Q: The target is a DUF1203 domain-containing protein from Roseateles, and the binder is a 74-residue minibinder. How does the starting design sit on it?
Target sequence: MSARQFQIEGLPAANFSALFDLPDTELQSRHIQRRIVAELHDAPCRVSLMDAEPGEEVLLLPFAHHTLATPYRSSGPIFVRRNASEAMLQPGEVPDSLRRRLLALRAYDAAGWMLACDVSEGQQVEALIERLLQLPGSAFVNIHYARAGCYAARARWA
Starting binder sequence: MSAAEAFRELYPRPFNRADLIEMAEFPREQMREQTYMLEYADDLSGNEREMILWELRYSSDQLAYALEELREQS

This is the structural model for those sequences.
């Protein structure tokens, strides 16, 4: 009997690709900032689930990572790379961009109520993802970077 | 528009009192963690610090919403 495997998902590229071609005044009216990455690892992209490289263009923008109608509705800033390829992770795969960071995980039921949360080093996060998805009623886990608190990715059972 | 007014546009109504208390408690805990990082972390990058400040403002707005709703019910 094979073990059940989780799937980590990046955000769809189509949600962001047209934003890069907007004039800066329109981006500003939407609270979006265009930036050129200065240092490696400073701008982890939520579409590709890879860190943007120095010299790349990114957007810093508000993103509603929990929209279900409970007290846990949440929004926060994310980075997205221009021309990001969507993450193509295998079941059970954790990308290096997450593995290198301390992560805060939040487990939710299907109605969006938080069931549990905990912190793990990214290098060992598989066990925490599995434990949280195994909770009765668990529907998804949001992964946040623990230091900055911002949304990184979502995990579900594959 | 106040933070409370902006948040009312986002939530179905009405929340009961217990839900509103939980809505106050969660952002309060988030704000404690955020301010701890701003005060005590010695290696925050400029991007990390900026994102923590954004998260802190959002948590503050969510708390203000919950407190205003609780006040209106009392």
């Amino acid at each position: 009997m094979s073990a059940r495997q989780f799937q980590i998902e990046g955000l769809p590229a189509a949600n962001f690709s047209a934003l890069f071609d907007l004039p800066d005044t329109e981006l500003q009216s939407r609270h979006i900032q265009r930036r050129i990455v200065a240092e490696l690892h400073d701008a982890p992209c939520r579409v590709s689930l890879m860190d943007a490289e120095p010299g790349e263009e990114v957007l810093l923008l508000p993103f509603a990572h929990h929209t279900l109608a409970t007290p846990y509705r949440s929004s926060g800033p994310i980075f997205v790379r221009r021309n990001a390829s969507e993450a193509m992770l295998q079941p059970g795969e954790v990308p290096d961009s997450l593995r290198r960071r301390l992560l805060a995980l939040r487990a939710y039921d299907a109605a969006g109520w938080m069931l549990a949360c905990d912190v793990s080093e990214g290098q060992q996060v598989e066990a925490l993802i599995e434990r949280l998805l195994q909770l009765p009623g668990s529907a998804f886990v949001n992964i946040h970077y623990a230091r900055a608190g911002c949304y990184a990715a979502r995990a579900r059972w594959a | 528009m106040s933070a409370a007014e902006a948040f009312r546009e986002l939530y179905p109504r009405p929340f009961n009192r217990a839900d509103l208390i939980e809505m106050a408690e969660f952002p309060r805990e988030q704000m404690r963690e955020q301010t701890y990082m701003l005060e005590y972390a010695d290696d925050l990058s400029g991007n990390e610090r900026e994102m923590i400040l954004w998260e802190l403002r959002y948590s503050s707005d969510q708390l203000a919403y919950a407190l205003e709703e609780l006040r209106e019910q009392s």

A: That can't be said with confidence: the model settles on no reliable placement for it, so no contact can be trusted. Everything here about structure or binding is computed, not measured at the bench.

Q: What verdict would you give the replacements glutamate 48 to lysine and glutamate 55 to aspartate, both in the binder's helix 3?

A: Unfavourable; predicted binding goes down, so the starting design remains the best design so far. Neither the old side chains nor the new ones have a reliable position, so the contacts don't explain the drop. The two replacements also can't be separated.

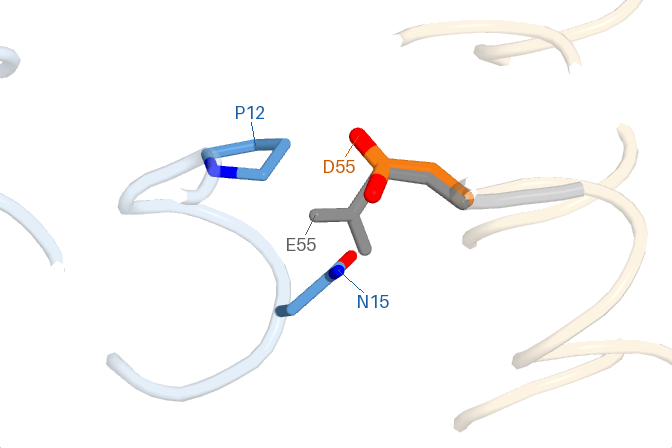
Binder glutamate 55 to aspartate, old side chain gray and new one orange, with target residues Pro12 and Asn15 in blue. Each close-up shows one of several predicted models, with close polar atoms joined by dashes; some don't hold up in repeat predictions, and the text doesn't count them.

Q: Take the starting design again and change only glutamate 55, this time to asparagine. How does that alter the interaction?

A: The interaction is greatly enhanced, by prediction, and asparagine 55 is carried forward. The complex now has a readable pose, in which the Asn55 side chain hydrogen-bonds to the backbone of the target's Ala148. Asparagine is polar but uncharged, which may suit a spot where the partner is backbone rather than a charged side chain.

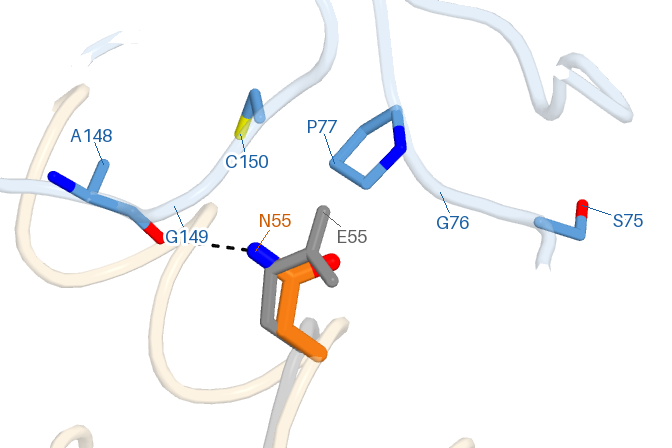
Binder glutamate 55 to asparagine, near target residues Ser75, Gly76, Pro77, Ala148, Gly149 and Cys150.

Q: In helix 2, Glu22 hydrogen-bonds to the target's Tyr72 and lies against its ring. How is binding affected by glutamate 22 to isoleucine?

A: Positively, the model expects, and isoleucine 22 joins asparagine 55 in the best design so far. The hydrogen bond goes, but Ile22 packs against both Pro71 and Tyr72 of the target, and the binder's Asp19 now touches Pro71 too. Some contacts disappear: Leu10 on Arg73, Tyr11 on Ala69, and Tyr58's hydrogen bond to the backbone of Arg73. A greasy side chain probably suits this proline and aromatic ring better than a charged one.

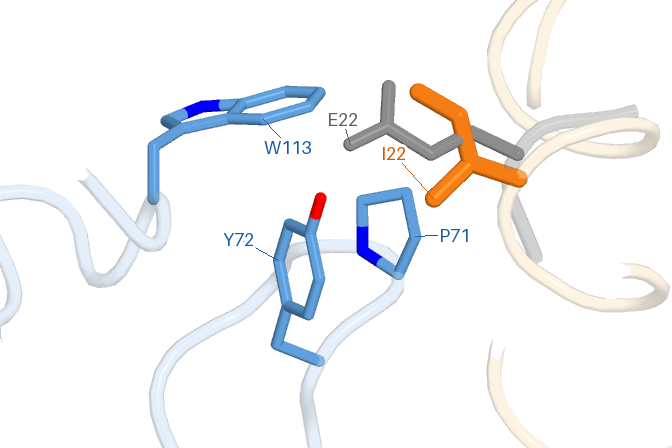
Binder glutamate 22 to isoleucine, near target residues Pro71, Tyr72 and Trp113.

Q: Back in helix 3, does the binder bind better with asparagine 47 to arginine and glutamate 48 to arginine together?

A: No, far worse, according to the prediction, and the variant is dropped. In the best design so far, Asn47 hydrogen-bonds to the target's Arg35 and to the backbone of Asp42, while Glu48 forms a salt bridge with Arg147. With both arginines in place, the confident pose is lost. Putting positive charge beside target arginines is a likely cause, though the pair doesn't show which replacement matters more.

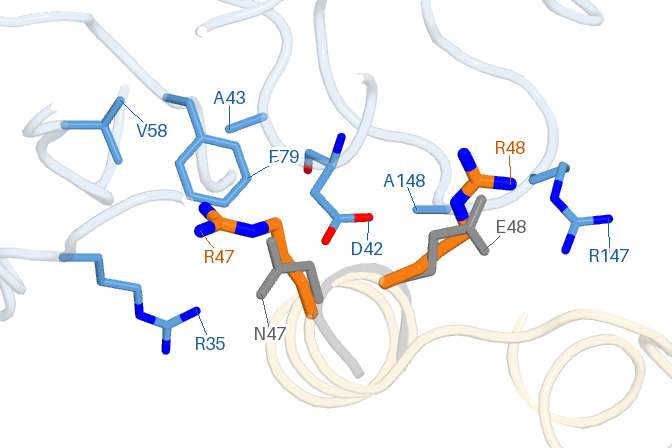
Binder asparagine 47 and glutamate 48, both to arginine, near target residues Arg35, Asp42, Ala43, Val58, Phe79, Arg147 and Ala148.

Q: Next come aspartate 19 to threonine in helix 2 and tryptophan 54 to leucine in helix 3. Do they tend to improve or spoil binding?

A: They tend to spoil it, on the computed ranking, and neither is kept. Thr19 still touches Pro71, as Asp19 did. Trp54, however, covers the target's Leu60, Leu61, Pro62 and Pro77, and Leu54 keeps only Pro77. Elsewhere, Phe15 loses Thr70, Asn47 loses its hydrogen bond to Arg35, and Tyr58 trades Ser74 for Gly76. The smaller side chain at 54 may account for much of this, but the variant doesn't isolate it.

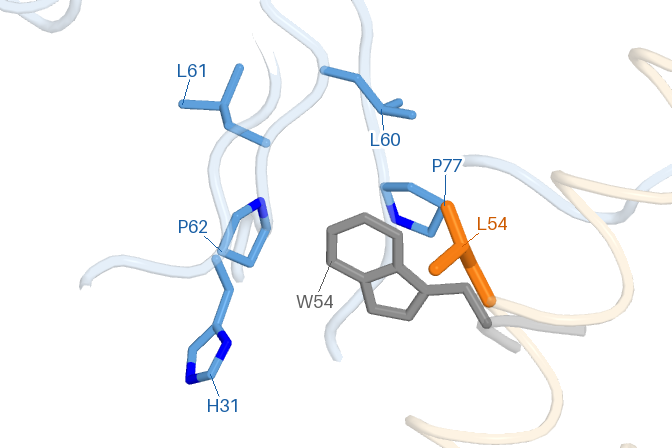
Binder tryptophan 54 to leucine, near target residues His31, Leu60, Leu61, Pro62 and Pro77.

Q: What verdict would you give isoleucine 22 to valine combined with glutamate 48 to aspartate? Both are modest changes in size.

A: Strongly unfavourable; predicted binding falls far, and the best design so far stands. Val22 holds on to Pro71 but loses Tyr72. Asp48 keeps its negative charge yet no longer makes the salt bridge with Arg147, and only grazes Ala148. Both new side chains are shorter, which could explain the lost reach, but the damage can't be divided between them.

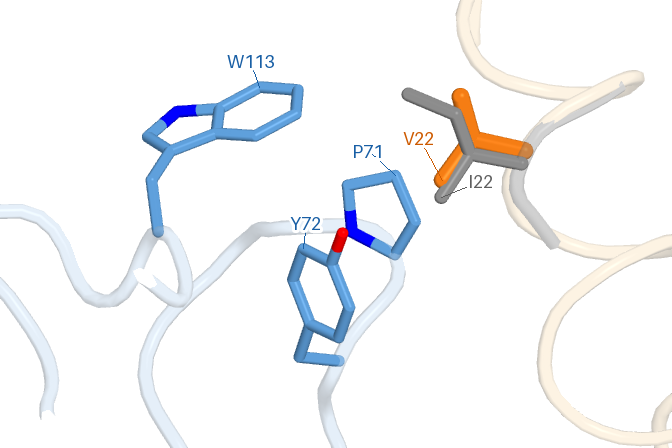
Binder isoleucine 22 to valine, near target residues Pro71, Tyr72 and Trp113.

Q: One turn along helix 2 from Asp19 is Met23, which also packs on the target's Pro71. How does methionine 23 to valine alter the interaction?

A: The interaction is severely diminished in the model, so methionine 23 stays. The variant has no reliable pose, and Val23 no dependable contact. Valine is shorter than methionine and may fill the space against Pro71 less well.

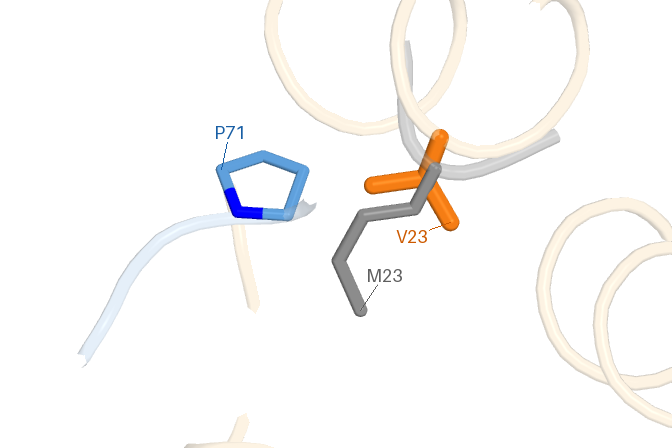
Binder methionine 23 to valine, near target residue Pro71.

Q: How is binding affected by leucine 10 to glutamate in helix 1 with serine 45 to asparagine in a loop?

A: It isn't, really, as far as the prediction can tell; the best design so far is unchanged. Residue 10 hydrogen-bonds to Arg73 through its own backbone, and does so with either side chain. Residue 45 merely brushes Asp42 before and after. With the contacts preserved, a flat result is reasonable.

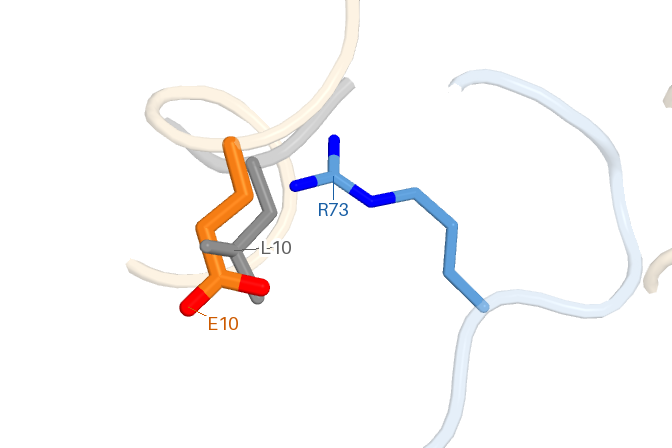
Binder leucine 10 to glutamate, near target residue Arg73.

Q: Return to position 23. Does the binder bind better with methionine 23 to phenylalanine?

A: No, much worse, the model predicts, and the replacement is rejected. Phe23 still packs on Pro71, and Pro12 even picks up Ala69, but Asp19 loses its contact with Pro71. Phenylalanine is rigid and bulky where methionine is flexible, so it may fit poorly here. The contact changes alone look too small for so large a fall.

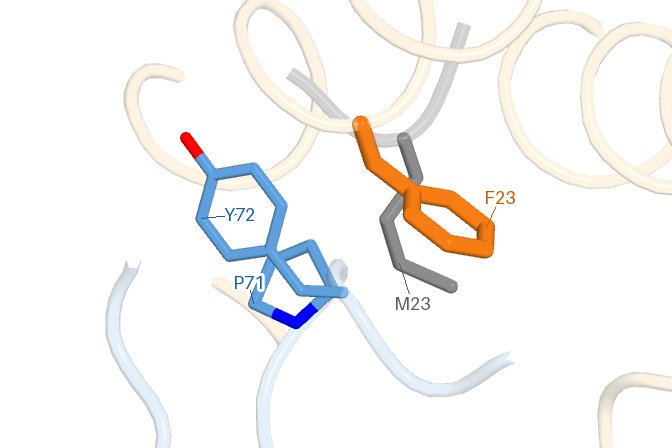
Binder methionine 23 to phenylalanine, near target residues Pro71 and Tyr72.

Q: Ile52, in helix 3, packs on the target's Ala148. Does isoleucine 52 to lysine tend to improve or spoil binding?

A: It tends to spoil it, and badly, by computed ranking; isoleucine 52 is retained. Lys52 still packs on Ala148 and adds a hydrogen bond to the backbone of Arg147. Leu44 also gains contact with Arg147, but Met37 loses it, and Gln30 loses its hydrogen bond to Arg106. Bringing a positive charge close to Arg147 is a plausible cost that the new hydrogen bond doesn't repay.

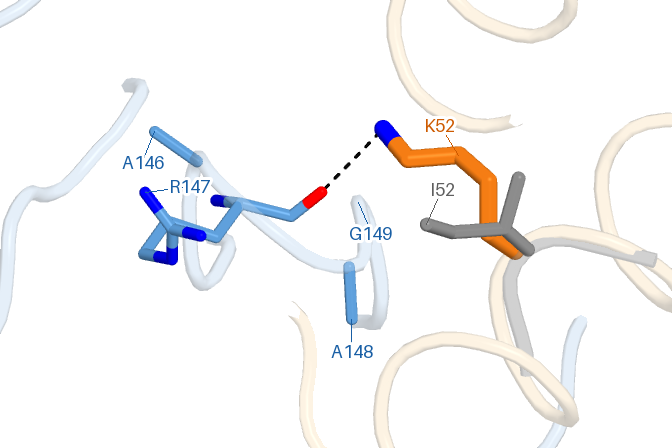
Binder isoleucine 52 to lysine, near target residues Ala146, Arg147, Ala148 and Gly149.

Q: What verdict would you give glutamate 48 to phenylalanine, made on its own?

A: Very unfavourable; predicted binding drops far, and glutamate 48 remains. Its salt bridge with the target's Arg147 goes, and so does the confident pose. Phenylalanine has no charge to offer that arginine. Because nothing else changes, this variant does point to Glu48 itself as important.

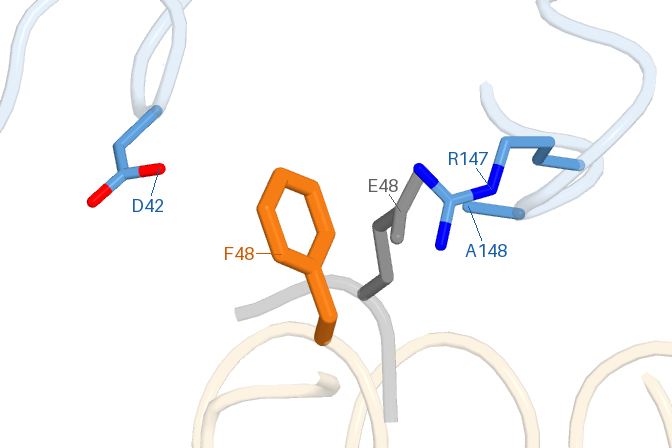
Binder glutamate 48 to phenylalanine, near target residues Asp42, Arg147 and Ala148.

Q: How does methionine 23 to lysine alter the interaction with the target?

A: It is greatly diminished, again by prediction, and methionine stays at 23. Lys23 keeps touching Pro71, but Trp54 shifts, losing Leu60 and Leu61 while gaining Gly76. A charged side chain is probably a poor match for the apolar proline.

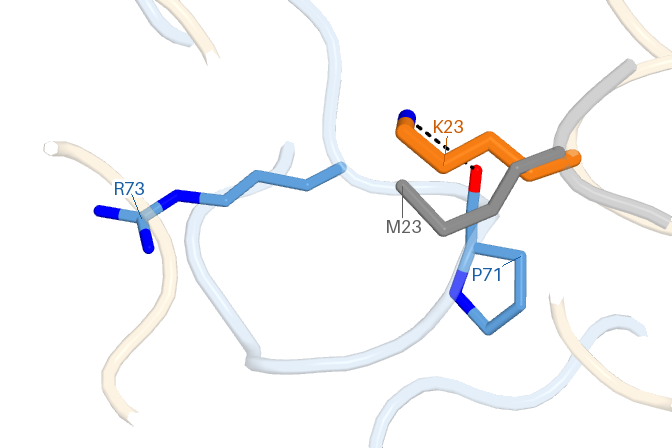
Binder methionine 23 to lysine, near target residues Pro71 and Arg73.

Q: How is binding affected by phenylalanine 26 to aspartate in helix 2 and glutamate 50 to proline in helix 3?

A: Very negatively, in the model's estimate, and both are discarded. Phe26 packs on the target's Tyr72 and Met114, and Glu50 forms a salt bridge with Arg35; neither new residue has a reliable contact. Aspartate is no greasy partner for Tyr72 and Met114, and proline tends to break helices. Either could be responsible.

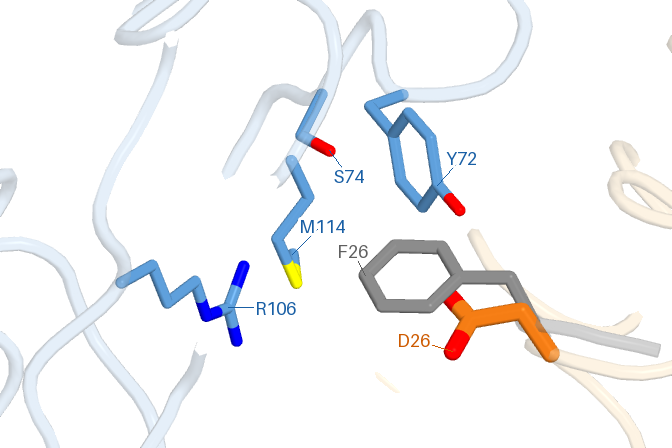
Binder phenylalanine 26 to aspartate, near target residues Tyr72, Ser74, Arg106 and Met114.

Q: Does the binder bind better with aspartate 19 to glutamate, which keeps the charge but lengthens the side chain?

A: Yes, better, the prediction says, and glutamate 19 enters the best design so far. Asp19 touches only Pro71, whereas Glu19 packs on Pro71 and Trp113. Nearby, Pro12 gains Ala69 and Arg73, and Phe15 gains Ala69. The extra length is the likely reason for the wider contact.

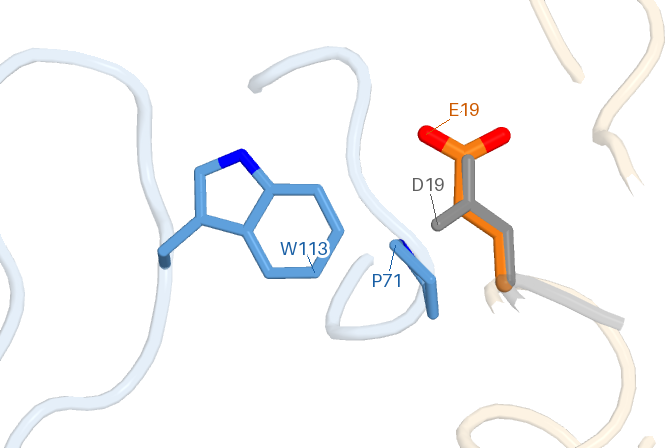
Binder aspartate 19 to glutamate, near target residues Pro71 and Trp113.

Q: Arg13 lies in the loop before helix 2, and its side chain hydrogen-bonds to the backbone of the target's Ala69. Does arginine 13 to asparagine improve or spoil binding?

A: It tends to spoil it, on the computed evidence, and arginine 13 is kept. Asn13 has no lasting contact with the target, and the packing of Pro12 on Ala69 and Arg73 and of Phe15 on Ala69 vanishes as well. The shorter side chain may simply not reach.

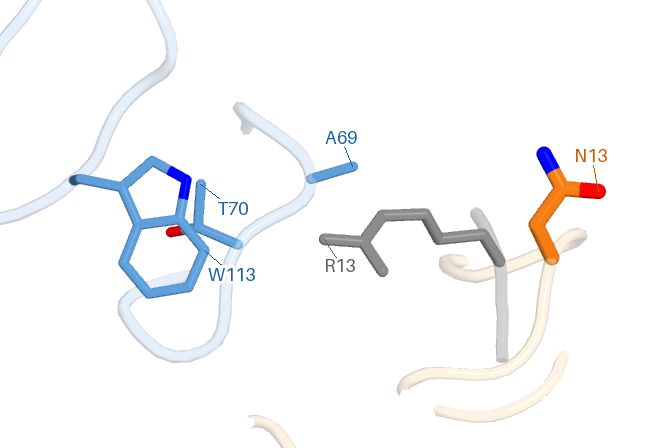
Binder arginine 13 to asparagine, near target residues Ala69, Thr70 and Trp113.

Q: What verdict would you give tyrosine 11 to methionine, in the same loop, together with proline 27 to alanine in helix 2?

A: Favourable; predicted binding goes up, and both are carried forward. Met11 packs on the target's Arg73 just as Tyr11 did, and residue 27 has no steady contact either way. Elsewhere, Met51 gains Phe79, and Tyr58's hydrogen bond moves from the backbone of Ser75 to that of Arg73. The direct contacts don't explain the gain, nor show which replacement earns it.

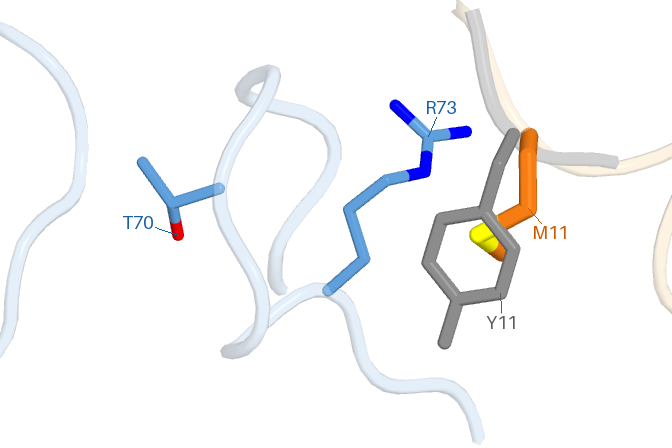
Binder tyrosine 11 to methionine, near target residues Thr70 and Arg73.

Q: Which design is the best overall, then?

A: This last variant, with methionine 11, glutamate 19, isoleucine 22, alanine 27 and asparagine 55. It is predicted to bind far better than the starting design, and its pose is confident.
Final binder sequence: MSAAEAFRELMPRPFNRAELIIMAEFAREQMREQTYMLEYADDLSGNEREMILWNLRYSSDQLAYALEELREQS

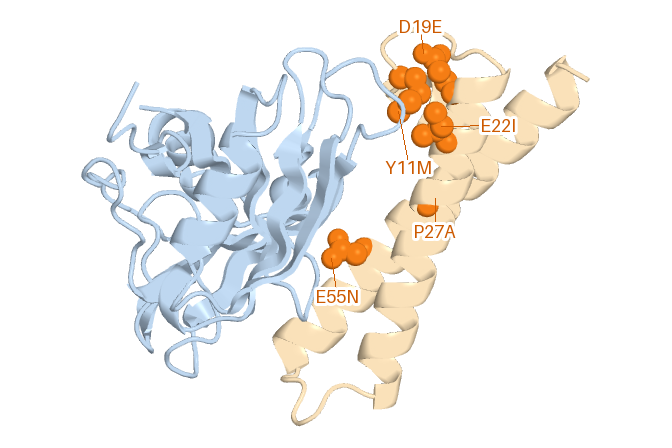
The whole final complex, target pale blue and binder pale orange, with side chains that differ from the starting design as orange spheres.

Q: What does this target want from a binder?

A: The predictions favor a greasy helix 2 against the target's Pro71, Tyr72 and Met114. Methionine is the best choice tried at 23, where valine, phenylalanine and lysine all fail. Isoleucine beats glutamate at 22; valine there is doubtful, having been tried only alongside a change at 48. Phe26 fits the same pattern, though its test was also paired. At 19, glutamate's length helps it reach Trp113.

Helix 3 needs matched charge and polarity. Glu48 answers Arg147, and phenylalanine can't replace it. Glu50 pairs with Arg35, and Asn47 bonds to Arg35 and to the backbone of Asp42, but those two positions were tested only in pairs. Asparagine suits 55, and an apolar isoleucine suits 52 better than lysine. A broad tryptophan at 54 covers Leu60, Leu61, Pro62 and Pro77, and probably deserves keeping.

In the loop before helix 2, Arg13 is worth preserving for its hold on the backbone of Ala69. What to avoid is added positive charge near Arg35 and Arg147, and charge or a poorly fitting shape at 23. Position 10 looks tolerant, since its backbone makes the contact.